# Fitting a minibinder to a loop-rich site on a COG4315 lipoprotein

A surface made mostly of loops, where aromatic rings lie among amides and positive charges, poses an awkward chemical problem. A binder has to cover the greasy patches without stranding the polar groups beside them. Here the target was a COG4315 family predicted lipoprotein from Cytophagales, and the binder was a 92-residue helical protein.

Target sequence: MGKTLYGFKNDKFNKNNYTNQNAAHDAVWPIYETDQIVVPSTLDKNNFGSITLFGKKQLTYKGWPLYYFDQDGNTRGANKGISFPRAGVWPVVNKDIAAAPQ

Starting binder: SMAEAKKMLRLKIIDFLVELKHAESEEDLAETVRDFIEILKRYIARGVGEEKLRKIIKFLRENGGTMSRRELVRRLRRKLVREGLISASEAQ

Folding the sequences together gives this model.
């Protein structure tokens, strides 16, 4: 069990609407950066993609840009982001999540 | 602790600003504004920033249903910085 991955409810299919290059802002929900070689083993490997933003490559799952939540730290299974700022804003990404809207 | 509560409020305000910026409909905007007000009220009840947060709530109640999303975000961001609830760099 690795670190919990989240999507942002206002993101779109392969579009990050959160990250803006302000360091303090971006640090709250850091992107999952990847070179596409290593992907989360708990998700369906056929559903990954990636997007490029600000010179970095962010992994996506079913079109959801993937994030960590800073306050989970490195604690396996921590999911503090499900209630921050309130329920429904940052859903956990699991294998069966519906695809991000276009 | 009071320090932890203030930090959490600051981080939630930042996220609410992004939600407002990307609200897809008038209904989404109104719902987000209502939820933000309720969160601010909970912090007031905890003794966090009552005077400042009441000013933000008043602004949201007076303007949240009549102002365009872009204008609401612009004015709210400015007011939050003025009250010291977020920094100018965080208000981007």
């Amino acid at each position: 069990m690795g670190k919990t991955l989240y999507g942002f409810k206002n993101d779109k299919f392969n579009k990050n609407n959160y990250t803006n290059q302000n360091a303090a802002h971006d640090a709250v929900w850091p992107i999952y950066e990847t070179d596409q070689i290593v992907v989360p083993s708990t998700l369906d490997k056929n559903n990954f993609g990636s997007i490029t933003l600000f010179g970095k490559k962010q992994l996506t799952y079913k079109g959801w840009p993937l994030y960590y939540f800073d306050q989970d730290g490195n604690t396996r299974g921590a999911n503090k982001g499900i209630s921050f700022p309130r329920a429904g804003v940052w859903p956990v990404v699991n294998k069966d999540i519906a695809a991000a809207p276009q | 602790s009071m320090a932890e509560a203030k930090k959490m409020l600051r981080l939630k305000i930042i996220d609410f600003l992004v939600e407002l910026k990307h609200a897809e409909s008038e209904e989404d905007l109104a719902e987000t504004v209502r939820d933000f007000i309720e969160i601010l009220k909970r912090y007031i009840a905890r003794g966090v920033g009552e005077e400042k947060l009441r000013k933000i709530i008043k602004f949201l109640r007076e303007n949240g249903g009549t102002m365009s999303r872009r204008e609401l975000v612009r004015r709210l961001r400015r007011k939050l910085v003025r009250e010291g609830l977020i920094s100018a760099s965080e208000a981007q």

All structures and binding effects here were computed, so however plausible, they remain unmeasured predictions. Each design was made by swapping binder residues in the baseline, the best design up to that point.

## 1. Leucine in place of His22

His22, on the binder's first helix, lay against target Asn10 and Asn17 and hydrogen-bonded to the latter's backbone. Following the swap, the binder was predicted to bind more tightly, and it became the baseline. Leucine gave up the hydrogen bond but kept both neighbours and reached target Phe8. Covering that ring was probably worth more than the bond.

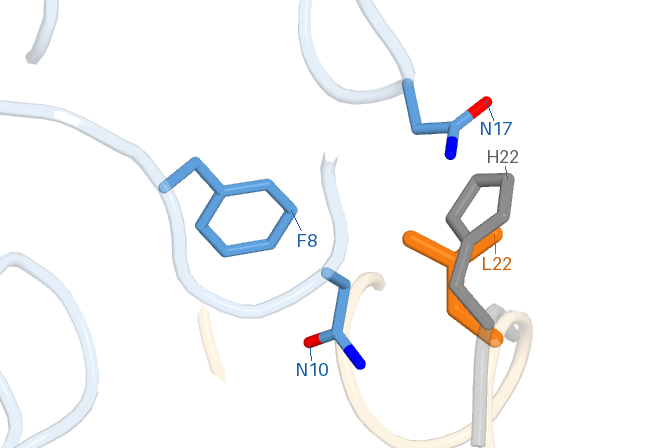
Leucine in place of His22 near Phe8, Asn10 and Asn17, with the old side chain gray, the new one orange and target residues blue. Only one of the repeated predictions is pictured each time, with dashes for its possible hydrogen bonds; the description keeps to bonds found in a majority of the models.

## 2. Histidine in place of Asp15

Asp15, midway along the first helix, hydrogen-bonded to target Tyr18, Trp29 and Trp90 and touched Pro85. Next to the baseline, the histidine variant was predicted to bind far better, and it was carried forward. Its ring met target Phe8, Pro85 and Trp90 and kept a hydrogen bond to Trp90. Histidine probably suited this aromatic pocket by offering polar atoms without burying a negative charge.

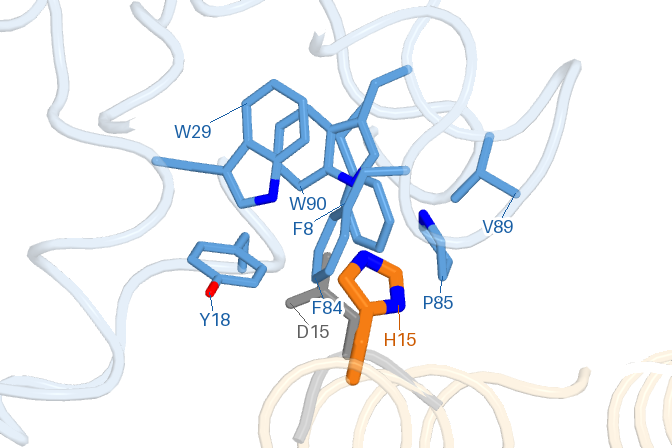
Histidine in place of Asp15 among target Phe8, Tyr18, Trp29, Pro85 and Trp90.

## 3. Phenylalanine in place of His15

This design replaced the ring nestled against target Phe8, Pro85 and Trp90. The computed call was that binding fell sharply. No reliable bound arrangement emerged, so the reason is a guess: phenylalanine is larger and cannot make histidine's hydrogen bonds.

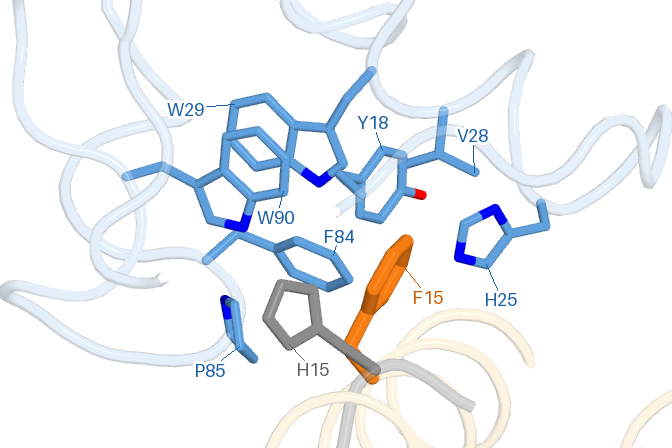
Phenylalanine in place of His15, with target Tyr18, Trp29, Phe84, Pro85 and Trp90.

## 4. Isoleucine in place of Glu24

Glu24, in the loop after the first helix, formed a salt bridge with target Lys12. In predicted binding, the isoleucine design badly underperformed the baseline. Isoleucine found no lasting partner, the binder shifted, and its His15 lost the hydrogen bond to target Trp90. The charge pair may have helped hold the binder in register.

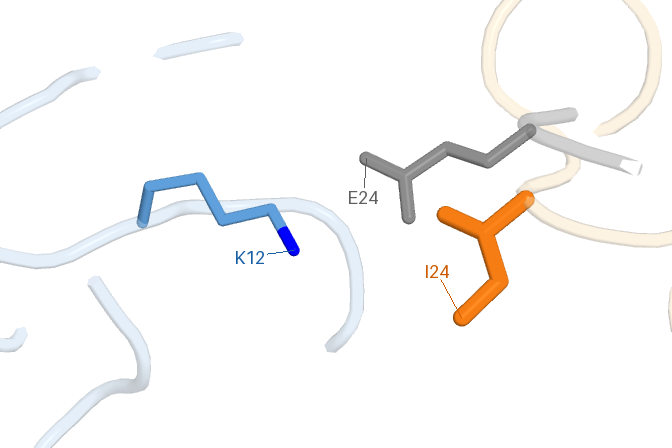
Isoleucine in place of Glu24 beside target Lys12.

## 5. Glutamate in place of Leu11, lysine in place of Asp35

Leu11 on the first helix touched target Phe84, while Asp35 on the second paired with target Arg86. Following these swaps, the binder was expected to bind much less tightly. It docked differently, with Glu11 unengaged and Lys35 hydrogen-bonded to the backbone of target Pro85. Either an acid beside a greasy ring or a positive charge facing arginine could have been responsible.

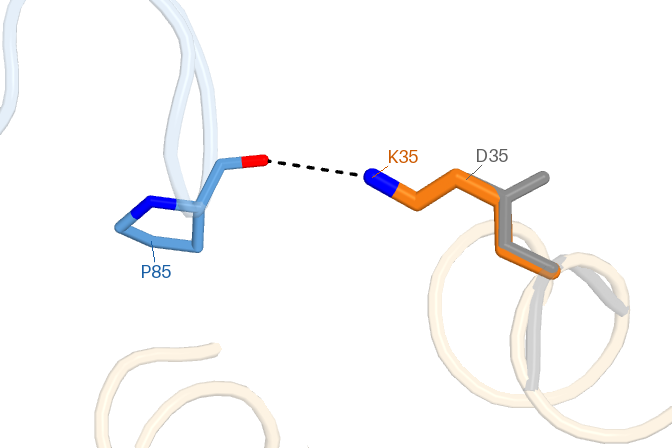
Lysine in place of Asp35 near target Pro85, with the old binder laid onto the new pose.

## 6. Threonine in place of Lys12, alanine in place of Leu22

The binder's Lys12, on the first helix, lay along target Phe84 and Pro85, and Leu22 covered target Phe8, Asn10 and Asn17. Next to the baseline, this variant's modelled binding was far worse. Threonine only grazed its neighbours, and alanine kept just Asn10. Both side chains were probably too short, though their effects could not be separated.

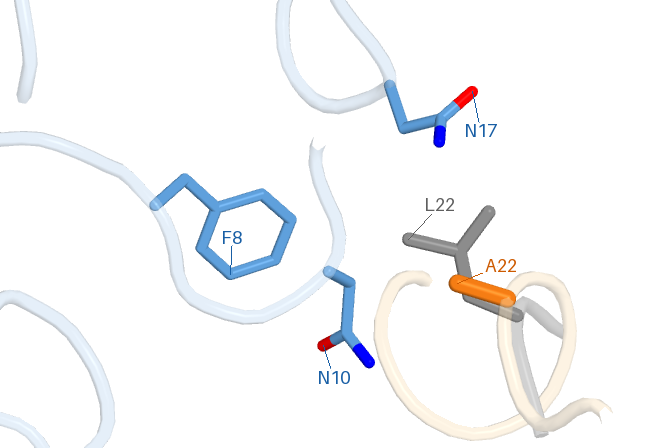
Alanine in place of Leu22 near target Phe8, Asn10 and Asn17.

## 7. Tyrosine in place of Glu24

This swap put an aromatic ring where the binder's loop paired with target Lys12. The prediction was a steep drop in binding. Tyrosine touched target Asn10 and hydrogen-bonded to the backbone of Lys9, but these contacts apparently could not replace the salt bridge.

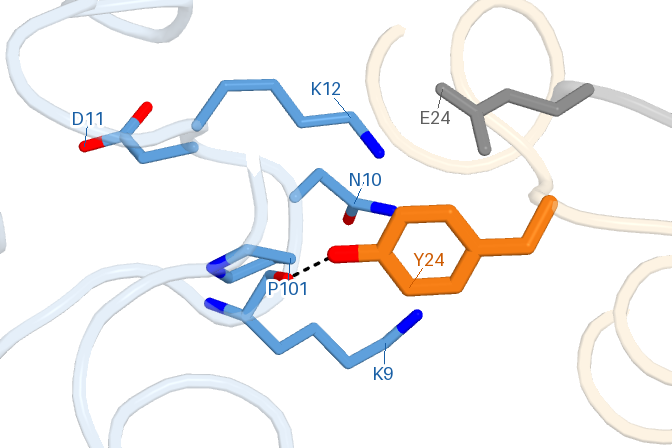
Tyrosine in place of Glu24 near target Lys9, Asn10 and Lys12.

## 8. Phenylalanine in place of Leu22, arginine in place of Glu24

Leu22 touched target Phe8, Asn10 and Asn17, and Glu24 paired with target Lys12. The design roughly matched the baseline in predicted binding and was not kept. Phenylalanine left Phe8 but touched Asn17 and made a backbone hydrogen bond to Asn10. Arginine reached target Pro101 and hydrogen-bonded to the backbone of Asp11. These contacts may have compensated, so an acid at 24 was not the only workable arrangement.

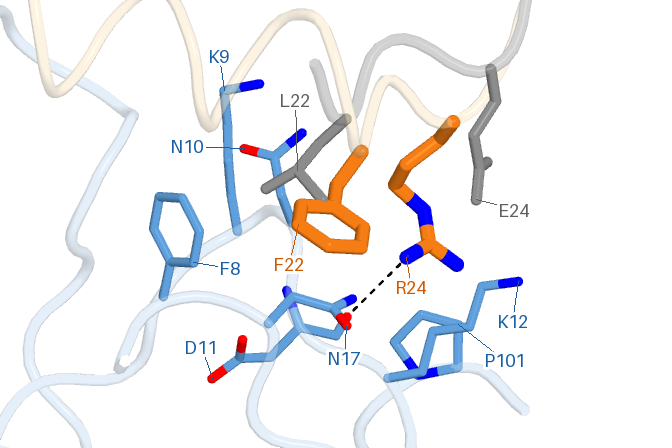
Phenylalanine in place of Leu22 and arginine in place of Glu24, with target Phe8, Asn10, Asp11, Lys12, Asn17 and Pro101.

## 9. Aspartate in place of Glu19

Glu19, on the first helix, made a salt bridge with target Arg86. Following this shortening by one carbon, the binder was predicted to hold on much less tightly. The bridge survived, so the contacts did not explain the loss, although a shorter reach might have strained it.

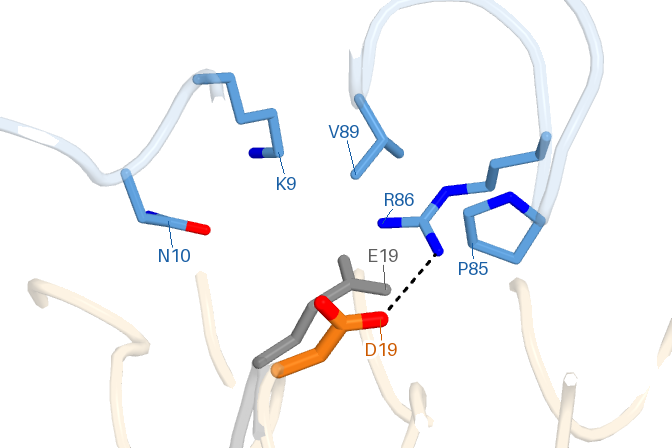
Aspartate in place of Glu19 near target Arg86 and Val89.

## 10. Proline in place of His15, aspartate in place of Glu19

His15 occupied the aromatic pocket, and Glu19 paired with target Arg86. Beside the baseline, this variant was computed to bind far worse. It had no trustworthy pose. Proline tends to break helices, but the aspartate had already been costly alone, so proline's share was unknown.

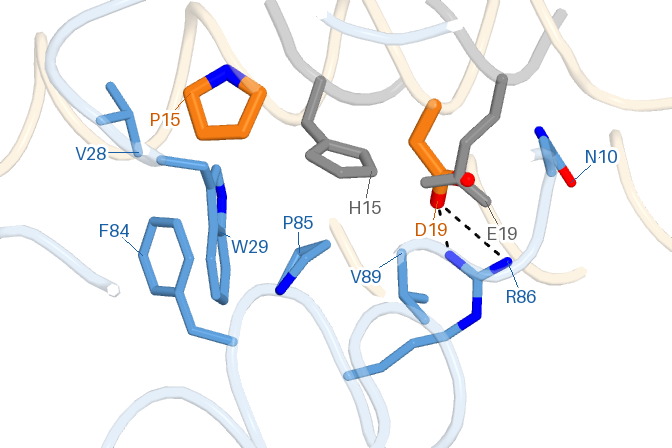
Proline in place of His15 and aspartate in place of Glu19, with target Trp29, Phe84, Pro85 and Arg86.

## 11. Glutamine in place of Lys12, glutamate in place of Ala88

The binder's Lys12 rested on target Phe84 and Pro85, while Ala88, in its tail, had no regular partner. Predicted binding came out flat, and the baseline stayed. Glutamine kept both contacts and added a hydrogen bond to Pro85's backbone, while Glu88 remained free. Position 12 seemed not to need its charge.

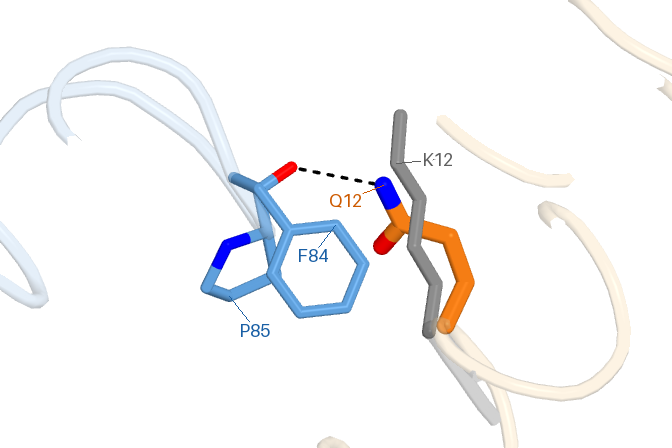
Glutamine in place of Lys12 against target Phe84 and Pro85.

## 12. Valine in place of Thr32, methionine in place of Phe36

Both positions lay on the second helix without consistent target contact. This design outperformed the baseline in predicted binding and replaced it. Valine only brushed target Arg86, and methionine stayed out of contact. The binder's His15, however, left target Phe8 and Trp90, met Val28 and Tyr18, and hydrogen-bonded to Tyr18. Altered packing between the helices may have reseated it, but neither swap could be credited alone.

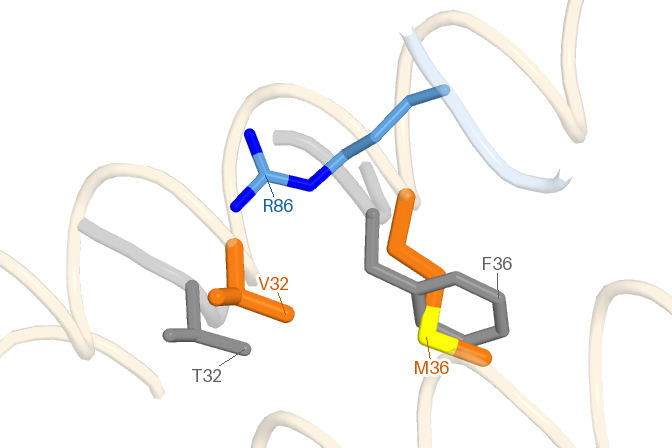
Valine in place of Thr32 and methionine in place of Phe36, with target Arg86.

## 13. Leucine in place of Lys12, methionine in place of His15

The binder's Lys12 touched target Phe84 and Pro85. His15 now touched both, plus target Tyr18, Val28 and Trp29. Following the swaps, much looser binding was expected. Leucine lost Pro85, while methionine lost Val28 and the hydrogen bond to Tyr18. Greasy bulk alone seemed insufficient, though either swap could have mattered.

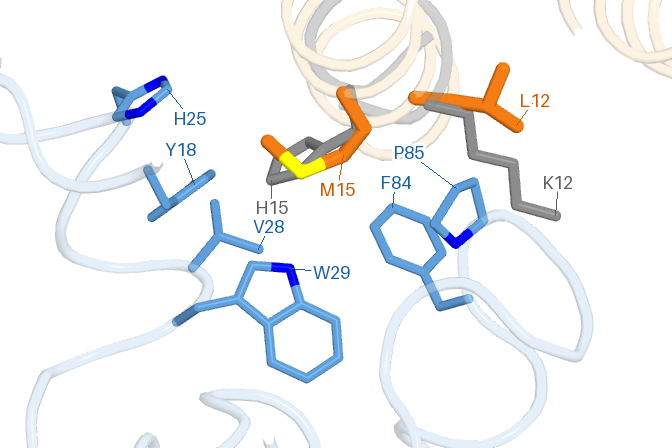
Leucine in place of Lys12 and methionine in place of His15, with target Tyr18, Val28, Trp29, Phe84 and Pro85.

## 14. Glutamine in place of Glu19, tyrosine in place of Glu24

Glu19 paired with target Arg86 and touched Val89, while Glu24 paired with target Lys12. Against the baseline, this variant's predicted binding was far worse. No dependable complex was found. Removing two charge pairs was a plausible cause, but the tyrosine alone had sufficed for a large loss earlier.

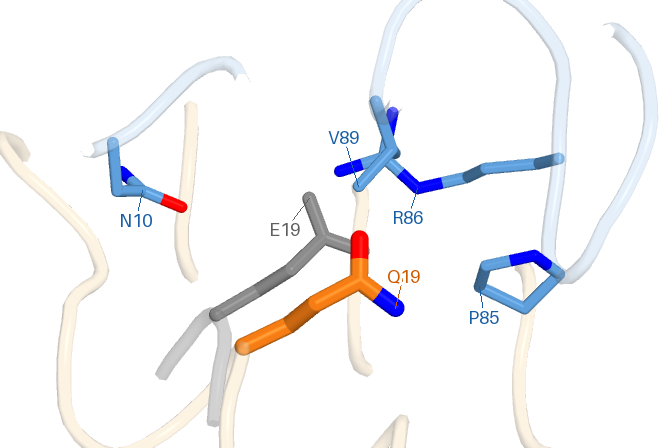
Glutamine in place of Glu19 near target Arg86 and Val89.

## 15. Valine in place of Ile39

Ile39, on the second helix, just skimmed target Pro85. The computed verdict was essentially no change in binding, and the swap was dropped. Valine skimmed the same residue, suggesting that the missing carbon had contributed little.

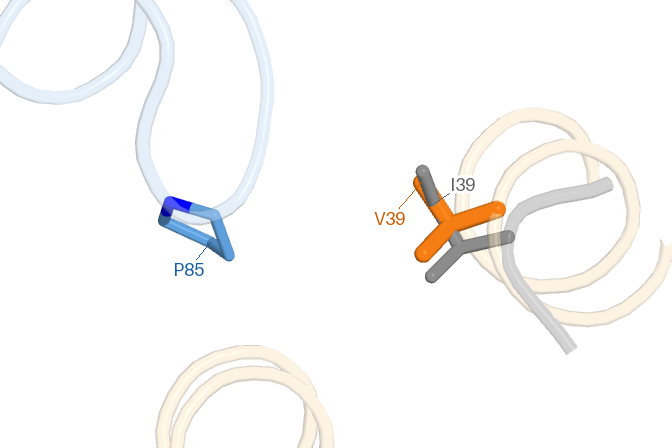
Valine in place of Ile39 near target Pro85.

## 16. Isoleucine in place of Met8

Met8, early in the first helix, leaned on target Phe84. The design drew level with the baseline in modelled binding and was set aside. Isoleucine hardly reached Phe84, while the binder's Leu11 gained target Val28, perhaps offsetting the loss.

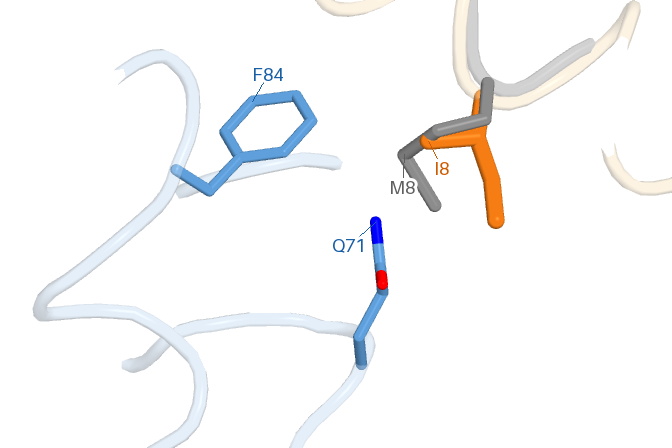
Isoleucine in place of Met8 near target Gln71 and Phe84.

## 17. Glutamate in place of Ser89

Ser89, in the binder's tail, made glancing contact with target Asn22. Following the swap, the binder was predicted to bind about as tightly as the baseline, which stood. Glutamate hydrogen-bonded to Asn22, but such a peripheral bond probably gained little over bonding to water.

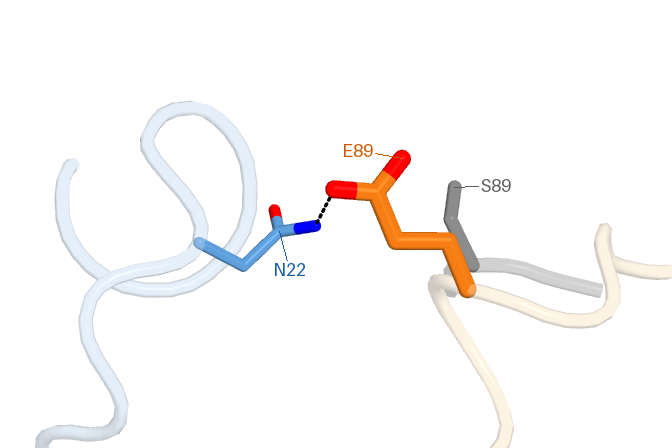
Glutamate in place of Ser89 beside target Asn22.

## 18. Aspartate in place of Glu90

Glu90, also in the tail, had no stable hold on the target. Next to the baseline, the variant was expected to bind about equally well, and it was not adopted. Aspartate was likewise unengaged, so there was probably little to disturb.

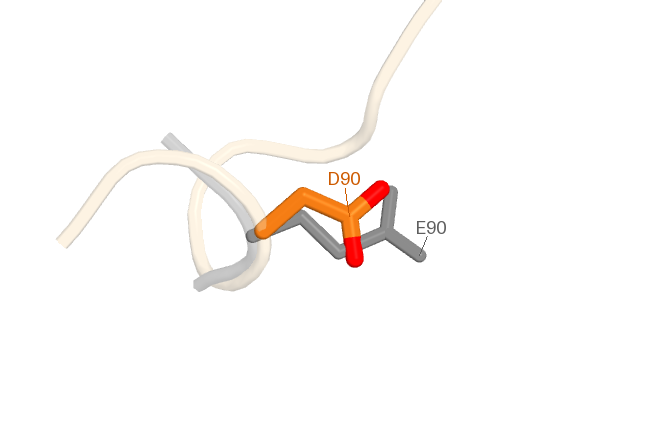
Aspartate in place of Glu90, with no target residue near enough to draw.

## 19. Phenylalanine in place of Leu22

Leu22 still covered target Phe8, Asn10 and Asn17. The call for phenylalanine was that predicted binding went down. The ring kept both asparagines but lost Phe8, and the binder's Glu24 lost its bridge to target Lys12. The ring probably fitted less well, a cost that arginine at 24 may have masked in design 8.

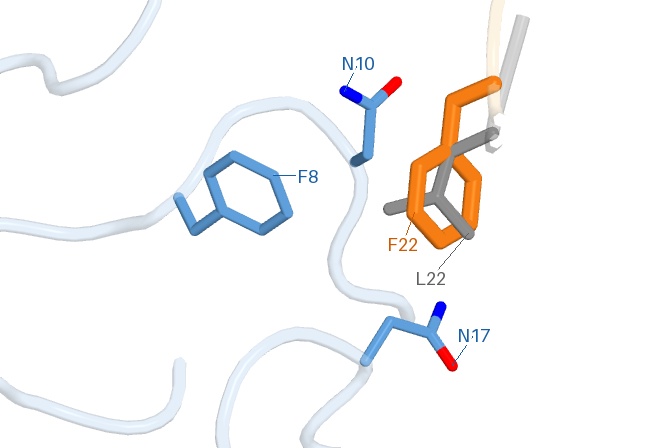
Phenylalanine in place of Leu22 near target Phe8, Asn10 and Asn17.

## The final design

Design 12 was the best overall and was predicted to bind far better than the start. It carried His15, Leu22, Val32 and Met36, and its interface was modelled with confidence.

Final binder: SMAEAKKMLRLKIIHFLVELKLAESEEDLAEVVRDMIEILKRYIARGVGEEKLRKIIKFLRENGGTMSRRELVRRLRRKLVREGLISASEAQ

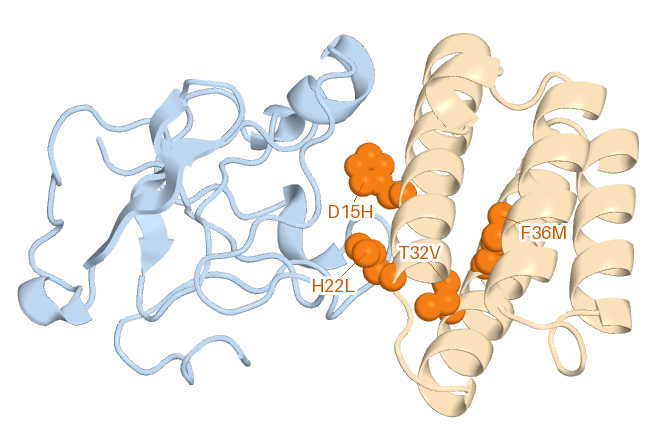
The final complex, with the target pale blue, the binder pale orange and the side chains that differ from the start as orange spheres.

## What this target wants

The predictions favored an interface carried by the binder's first helix. At position 15 they preferred histidine, a compact ring able to hydrogen-bond among target Tyr18, Val28, Trp29, Phe84 and Pro85. At 22 they preferred leucine, which reached target Phe8. Nonpolar side chains at 8 and 11, and lysine or glutamine at 12, covered the patch around target Phe84.

Around this core, the predictions favored acids facing the target's positive charges: Glu19, supported by Glu31 and Asp35, at target Arg86, and Glu24 at target Lys12. Arginine at 24 was tolerated alongside phenylalanine at 22. Valine at 32 and methionine at 36 helped as a pair, probably indirectly, while the swaps at 39 and in the tail made little difference.

The predictions argued against aspartate or phenylalanine at 15, a shorter acid at 19, phenylalanine alone at 22, and isoleucine or tyrosine at 24. With less certainty, since these swaps came in pairs, they also disfavored methionine or proline at 15, an acid at 11, threonine or leucine at 12, glutamine at 19, alanine at 22 and lysine at 35.